# Side-chain requirements for a nanobody against a Panacea domain protein

A largely helical surface that mixes nonpolar side chains with charged ones poses a problem for a binder: it must cover the nonpolar groups while leaving each charge either a partner or access to water. The target here, a Panacea domain-containing protein from uncultured Dubosiella sp., presents such a surface to a nanobody (VHH).

Target sequence: MYHAEDIAIYIVNYCNKKRMDITNLKLQKLLYFIQGGFFIMFDEPCFQEDIQCWQYGPVVASVYSSFRKYGSGPIPEIKTIEEYDFNTQEFINKDWDFSFKVGSHETVINVILEDLAKLSAYELVDITHRQHPWKDNYEPYHRNVIPNEEMRSFFRRKLDE

Starting nanobody: QVQLVESGGGLVQAGGSLRLSCAASGFTLFFSSVYWYRQAPGKEREWVAAIRKGSGATRYADSVKGRFTISRDNAKNTVYLQMNSLKPEDTAVYYCNVENVFTSLPEYNYWGQGTQVTVSA

The two are predicted to dock like this:
């Protein structure tokens, strides 16, 4: 399993390389579909963080917070990350140093992005609103976790239909 | 940007065979189910065959079962419809339709422009 922020940075940099717009809202939807794709292909989650059920679709809360400084605007290529330095007790900037554990993980993510990253954030939100993982877990004024087993069951059923 | 291109149509005598192709560019068929539809002049569009993502299960309309075979080549990003024992009533424009497993909504499906199949008596 990966950290969701590393996958998020990968998505952002993929979109920038392809000259596709990427915003925090769109990023969250793409994370959700990548998690679904890992249940389809590997029967396991891509990243360890929970996906929460927000008004505008599924969200990884920690990633949403990391990218809030861009508001609703485009996110540029990300070359550095903030890390807590235990020795100085401060956050510092370090180069983003990430690699996939298995080449097939990158391949699956690239296929999903090729298919979905061309859709607008609005289109992706609309799709998630019509799917059971969001529909069954959304409550106004709550940020319910979408259980991994519900996502696994939903996405793997589409595989077998 | 996204294209589905059907090919392989033409004129053939009854009892003959044709192989249709549906080639995709700008997205992959890996996570997609693919459907063939046909529309004869003055008729409504009708479903013919399907191949599902995952299991690769195939389904056929009763009118073509046993004569048509749908298959997939993910490396070529292409789906095929092998049509054997063709009959004049198979005359139609044949369309491919692609449903991505992540979207699963009719308004997000892709359609090709169609390829004409004409079967003479």
């Amino acid at each position: 399993m990966y950290h969701a922020e590393d996958i998020a940075i990968y998505i952002v940099n993929y979109c920038n390389k392809k000259r596709m717009d990427i915003t925090n809202l769109k990023l969250q939807k793409l994370l959700y579909f990548i998690q679904g794709g890992f249940f389809i292909m590997f029967d396991e989650p891509c990243f360890q963080e929970d996906i929460q059920c927000w008004q505008y679709g599924p969200v990884v809360a920690s990633v949403y917070s990391s990218f809030r400084k861009y508001g609703s605007g485009p996110i540029p290529e990300i070359k550095t990350i903030e890390e807590y330095d235990f020795n100085t007790q401060e956050f510092i900037n370090k180069d983003w140093d990430f690699s996939f554990k298995v080449g097939s993980h990158e391949t699956v993510i690239n296929v999903i992005l090729e298919d979905l990253a061309k859709l607008s954030a609005y289109e992706l939100v609309d799709i998630t609103h019509r799917q059971h993982p969001w529909k069954d877990n959304y409550e106004p004024y709550h940020r319910n976790v979408i259980p991994n087993e519900e996502m696994r069951s939903f996405f793997r059923r589409k595989l077998d239909e | 940007q996204v294209q589905l291109v059907e090919s392989g149509g033409g004129l053939v005598q009854a009892g003959g065979s044709l192989r249709l192709s549906c080639a995709a560019s700008g997205f992959t068929l890996f996570f997609s189910s693919v459907y063939w539809y046909r529309q004869a002049p003055g008729k409504e569009r009708e479903w013919v065959a399907a191949i599902r993502k995952g299991s690769g299960a195939t389904r056929y309309a009763d009118s073509v079962k046993g004569r048509f075979t749908i298959s997939r080549d993910n490396a070529k990003n292409t789906v095929y419809l092998q049509m054997n024992s063709l009959k004049p009533e198979d005359t139609a424009v044949y369309y491919c339709n692609v449903e991505n497993v992540f979207t699963s909504l009719p308004e997000y499906n892709y359609w090709g422009q169609g390829t004409q199949v004409t079967v003479s008596a």

All structures, and all gains, losses or ties in binding, are computed rather than measured. Numbering runs sequentially along each chain and follows no antibody scheme. Every edit is to the binder, and each mutant is built from and compared with the incumbent, the best design so far.

## CDR3 and the target helices

Val101Thr, in CDR3, ranks lower than the starting design. Valine rests against target Ile40 and Lys158, whereas threonine hydrogen-bonds through its backbone to target Arg157. The binder shifts and loses hydrogen bonds to target Asp115 and Lys118. Since the side chains are similar in size, the hydroxyl probably suits this nonpolar spot poorly.

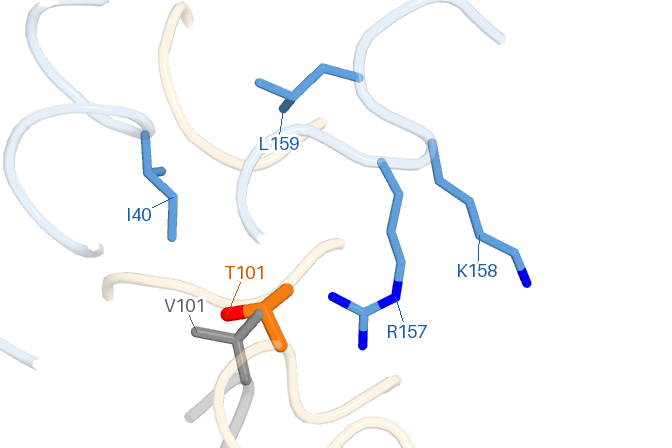
Val101Thr, with the old side chain in gray, the new one in orange, and target Ile40, Arg157, Lys158 and Leu159 in blue. Only one of the repeated predictions is pictured each time, with dashes for its possible hydrogen bonds; the text goes by what most predictions agree on, which may be fewer bonds.

With Tyr108Val, also in CDR3, predicted affinity decreases sharply. Tyrosine lies against target Glu123 and Ile127 and hydrogen-bonds to Asp126. Valine, shorter and without a hydroxyl, keeps no stable contact and apparently cannot reach that helix.

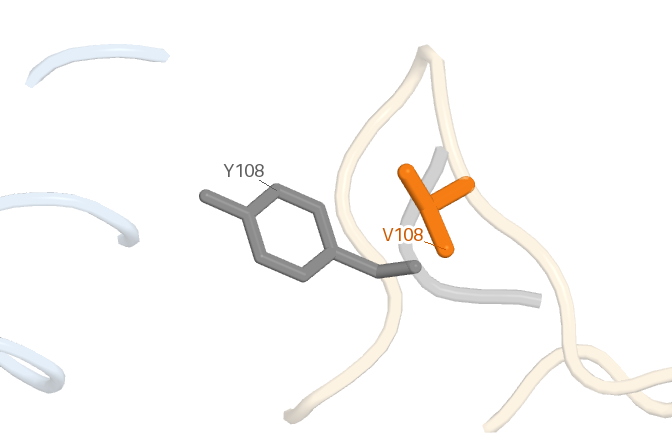
Tyr108Val, with the old binder laid onto the new pose.

The double mutant Phe31Ile (CDR1) and Phe102Ile (CDR3) ranks far worse. Position 31 keeps target Met41 and Val111 but loses Ile40 and Ile112. Binder Phe102 sits among target Phe33, Gly37, Ile40, Ile112, Leu116 and Phe155, of which isoleucine retains only Phe33 and Ile40. The smaller side chains seem to underfill this hydrophobic region, although their effects cannot be separated.

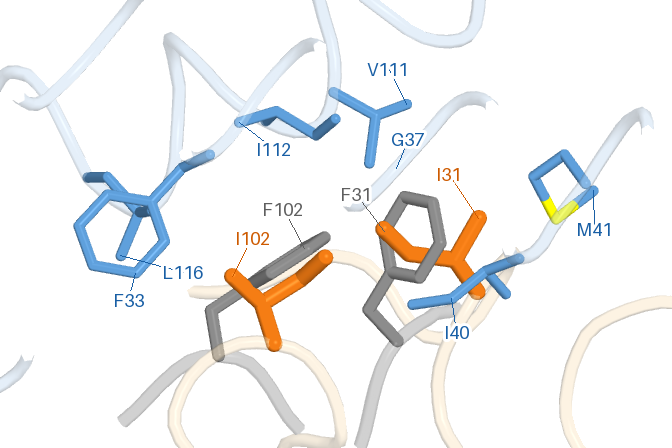
Phe31Ile and Phe102Ile with target Phe33, Gly37, Ile40, Met41, Val111, Ile112 and Leu116.

Val101Phe is predicted to bind much worse. Valine fits between target Ile40 and Lys158, but the mutant cannot be placed reliably on the target. The rigid ring may be too bulky for that space.

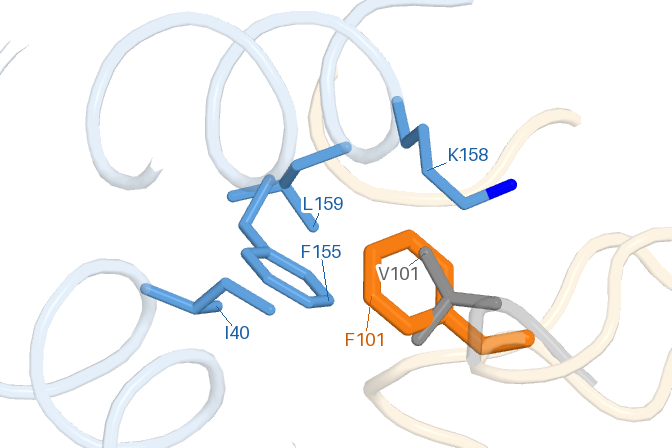
Val101Phe beside target Ile40, Phe155, Lys158 and Leu159.

## The target's C-terminal region and the CDR3 flank

Arg52Asp, in CDR2, leaves the ranking about the same, and the starting design remains the incumbent. Arginine touches target Glu161 and hydrogen-bonds to its backbone. Aspartate instead meets target Leu159, as do binder Tyr35 and Ala50. These new contacts may offset those lost on reversing the charge.

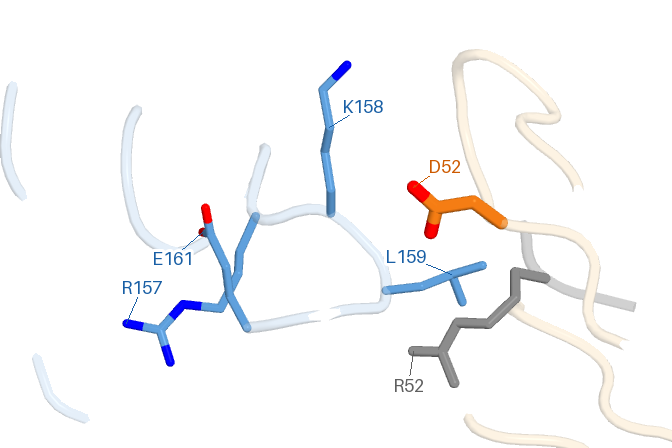
Arg52Asp near target Arg157, Lys158, Leu159 and Glu161.

Val101Leu ranks higher and becomes the incumbent. Leucine keeps the contacts with target Ile40 and Lys158 and also reaches Leu159. Binder Lys53 gains hydrogen bonds to the target backbone at Lys158 and Glu161, while binder Phe31 leaves target Ile40. Leucine plausibly adds nonpolar reach without the bulk of phenylalanine.

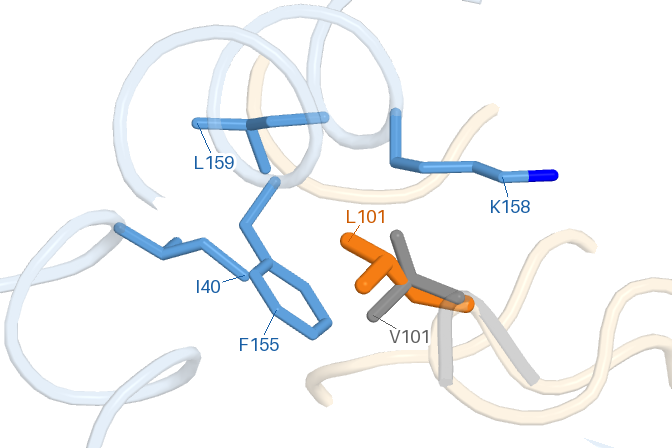
Val101Leu beside target Ile40, Phe155, Lys158 and Leu159.

Tyr108Ile is expected to reduce affinity greatly. The modelled complex is too uncertain to show what replaces tyrosine's contacts with target Glu123, Asp126 and Ile127. Together with the valine result, this suggests that the position needs the ring, the hydroxyl or both.

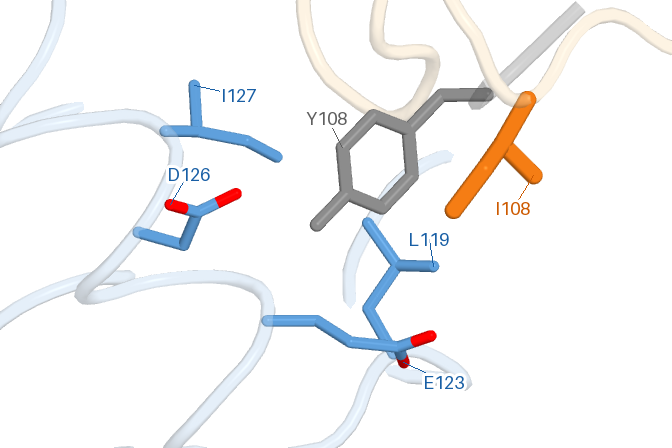
Tyr108Ile laid onto the earlier design's pose, with target Leu119, Glu123, Asp126 and Ile127.

Combining Leu101Glu with Ser104Asp in CDR3 gives a mutant that ranks far lower. In the incumbent, leucine contacts target Ile40, Lys158 and Leu159, and serine hydrogen-bonds to that lysine. The mutant has no dependable binding geometry. Carboxylates could pair with lysine, but stripping their water beside nonpolar residues may cost more than pairing returns. Either edit could be responsible.

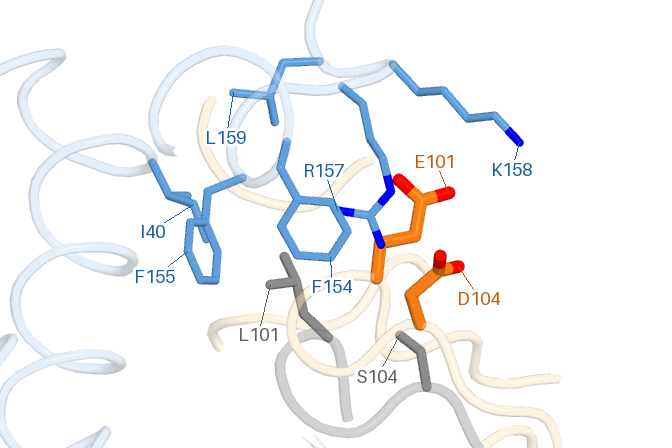
Leu101Glu and Ser104Asp with target Ile40, Phe154, Phe155, Arg157, Lys158 and Leu159.

## CDR1 and its neighbors around target Asp115

With Thr28Val (CDR1) and Gly54Leu (CDR2), predicted affinity increases, and both edits join Leu101 in the incumbent. Valine exchanges threonine's hydrogen bond to target Glu114 for packing, while keeping contact with Val111 and a backbone hydrogen bond to Asp115. Leucine settles against target Leu159, which glycine only grazed, and binder Arg52 loses contacts with target Asp160 and Glu161. Added nonpolar burial is a likely reason, but neither edit is tested alone.

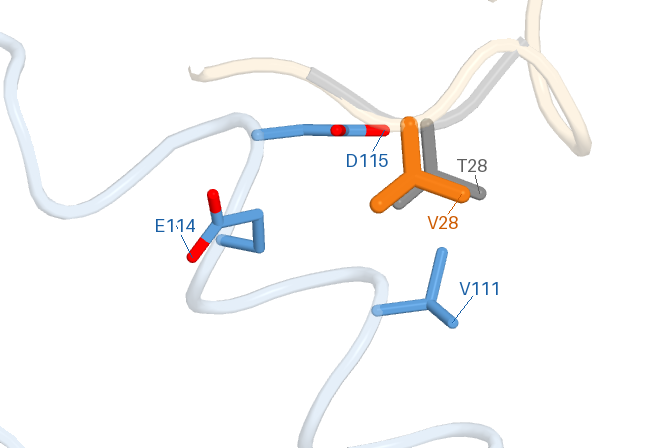
Thr28Val with target Val111, Glu114 and Asp115.

Gly26Phe in CDR1, together with Phe102Leu, ranks much worse. Glycine's backbone hydrogen bond to target Lys118 gives way to phenylalanine contacts with Val111 and Glu114. Leucine keeps the backbone hydrogen bond to target Gln131, but of the hydrophobic pocket it touches only Ile112 and Leu116. The binder moves, perhaps because of the added ring, the emptier pocket or both.

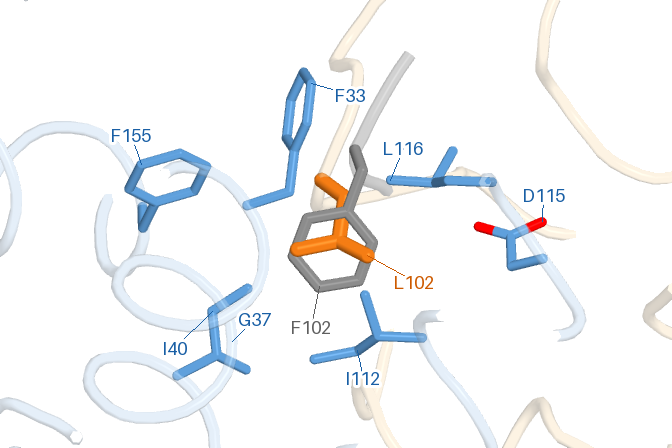
Phe102Leu among target Phe33, Gly37, Ile40, Ile112, Asp115, Leu116 and Phe155.

The pair Phe27Ile (CDR1) and Glu107Asn (CDR3) is predicted to bind far worse. Phenylalanine leans on target Asp115, whereas isoleucine merely brushes Glu114 and Asp115. Neutral asparagine cannot reproduce glutamate's salt bridge to target Arg130, and binder Tyr108 loses its hydrogen bond to target Asp126. Lost packing and lost charge pairing may both contribute.

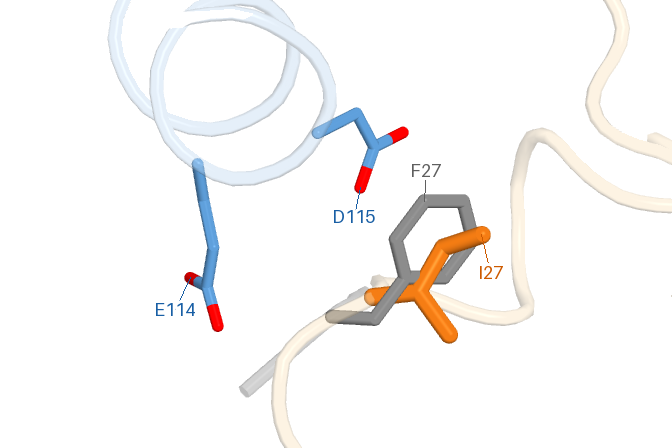
Phe27Ile near target Glu114 and Asp115.

Phe30Ser, in CDR1, ranks far lower. The ring covers target Met41, while the small, polar serine finds no lasting partner. Binder Phe31 also loses target Ile112, and binder Leu54 loses target Leu159, suggesting that the ring helps seat other side chains.

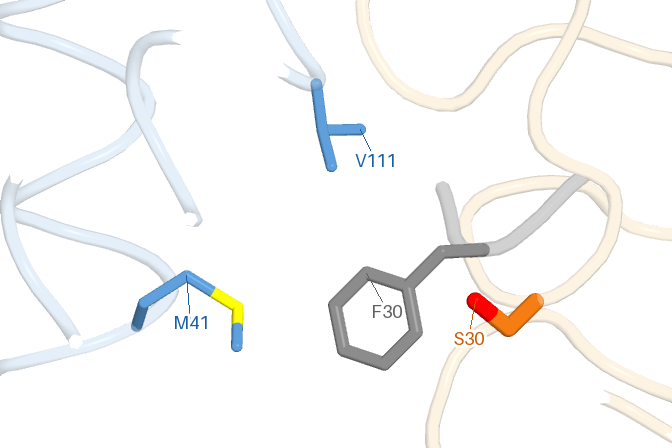
Phe30Ser with target Met41 and Val111.

For Asn100Gly, in CDR3, predicted affinity decreases steeply. Asparagine hydrogen-bonds to target Asp115, which glycine hardly reaches. CDR1 also loses contacts with target Glu114, Asp115 and Lys118. The amide may help position both loops, and glycine's flexibility could add to the cost.

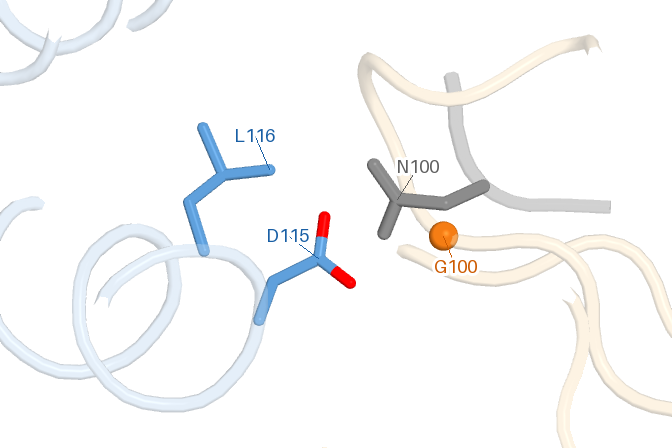
Asn100Gly beside target Asp115 and Leu116.

The reversion Val28Thr, combined with Leu105Phe in CDR3, ranks about level with the incumbent and is not carried forward. Threonine adds a side-chain hydrogen bond to target Asp115. Phenylalanine keeps leucine's contacts with target Ile127 and Arg130 and adds Gln131. Both edits may be neutral, or their effects may cancel.

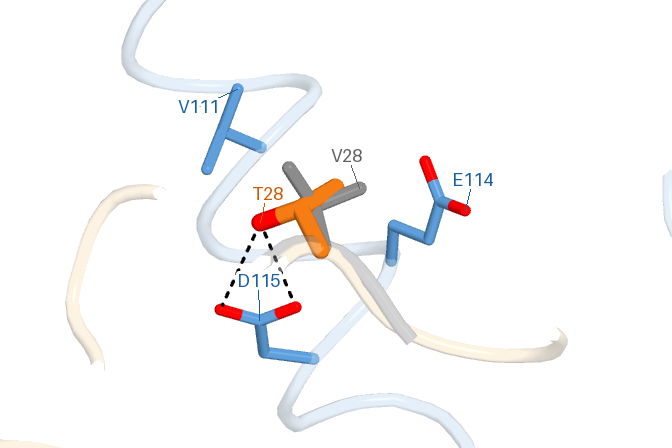
Val28Thr with target Val111, Glu114 and Asp115.

Val28Leu is expected to reduce affinity. Like valine, leucine touches target Val111 and Glu114 and hydrogen-bonds through its backbone to Asp115, so the contacts do not explain the result. The loop may prefer the compact, β-branched shape shared by valine and threonine.

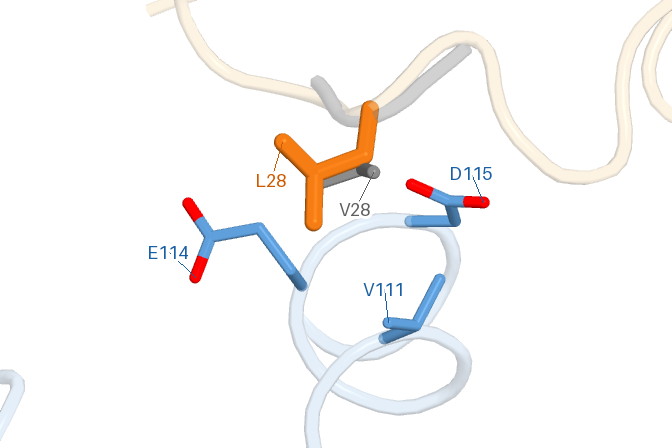
Val28Leu with target Val111, Glu114 and Asp115.

Phe31Trp ranks much worse. Tryptophan retains phenylalanine's contacts with target Met41, Val111 and Ile112 and adds Ile40 and Val108. Lost contact is therefore no explanation, though the larger ring might strain the fit.

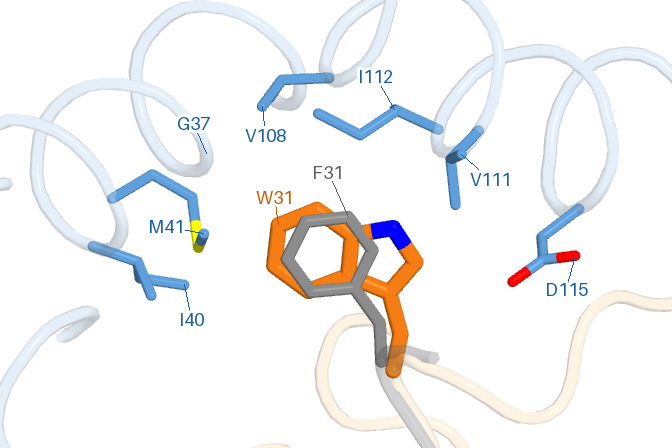
Phe31Trp among target Gly37, Ile40, Met41, Val108, Val111, Ile112 and Asp115.

## The whole interface

The best design carries Thr28Val, Gly54Leu and Val101Leu. It ranks far higher than the starting nanobody, and its interface is predicted with confidence.

Final sequence: QVQLVESGGGLVQAGGSLRLSCAASGFVLFFSSVYWYRQAPGKEREWVAAIRKLSGATRYADSVKGRFTISRDNAKNTVYLQMNSLKPEDTAVYYCNVENLFTSLPEYNYWGQGTQVTVSA

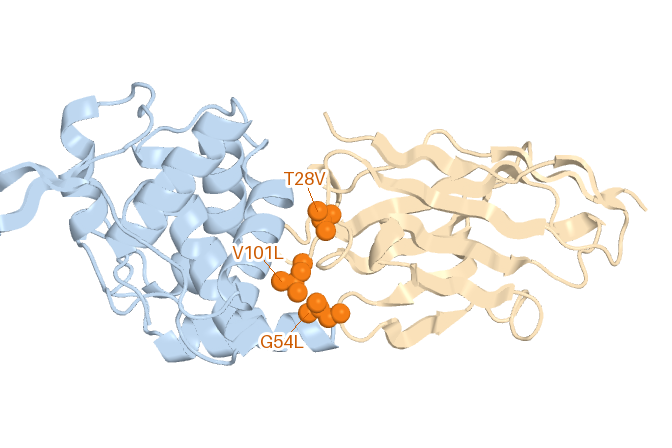
The final complex, with the target in pale blue, the binder in pale orange and the side chains that differ from the start as orange spheres.

The predictions favor a closely fitted hydrophobic center. Binder Phe102 fills the pocket around target Phe33, Ile112 and Phe155, although its replacements are tested only alongside other edits. Binder Phe30 and Phe31 cover target Met41, and binder position 101 does best with leucine. A compact residue suits binder position 28, where valine is favored jointly with Leu54.

Around this center, the predictions favor keeping partners for the target's charges: binder Asn100 for target Asp115, binder Tyr108 for target Asp126 and, less certainly, binder Glu107 for target Arg130. Binder position 52 tolerates a charge reversal. The predictions argue against polar or aromatic residues at binder position 101, aliphatic residues at 108, leucine at 28, serine at 30, glycine at 100 and tryptophan at 31, even where the new side chain touches more of the target.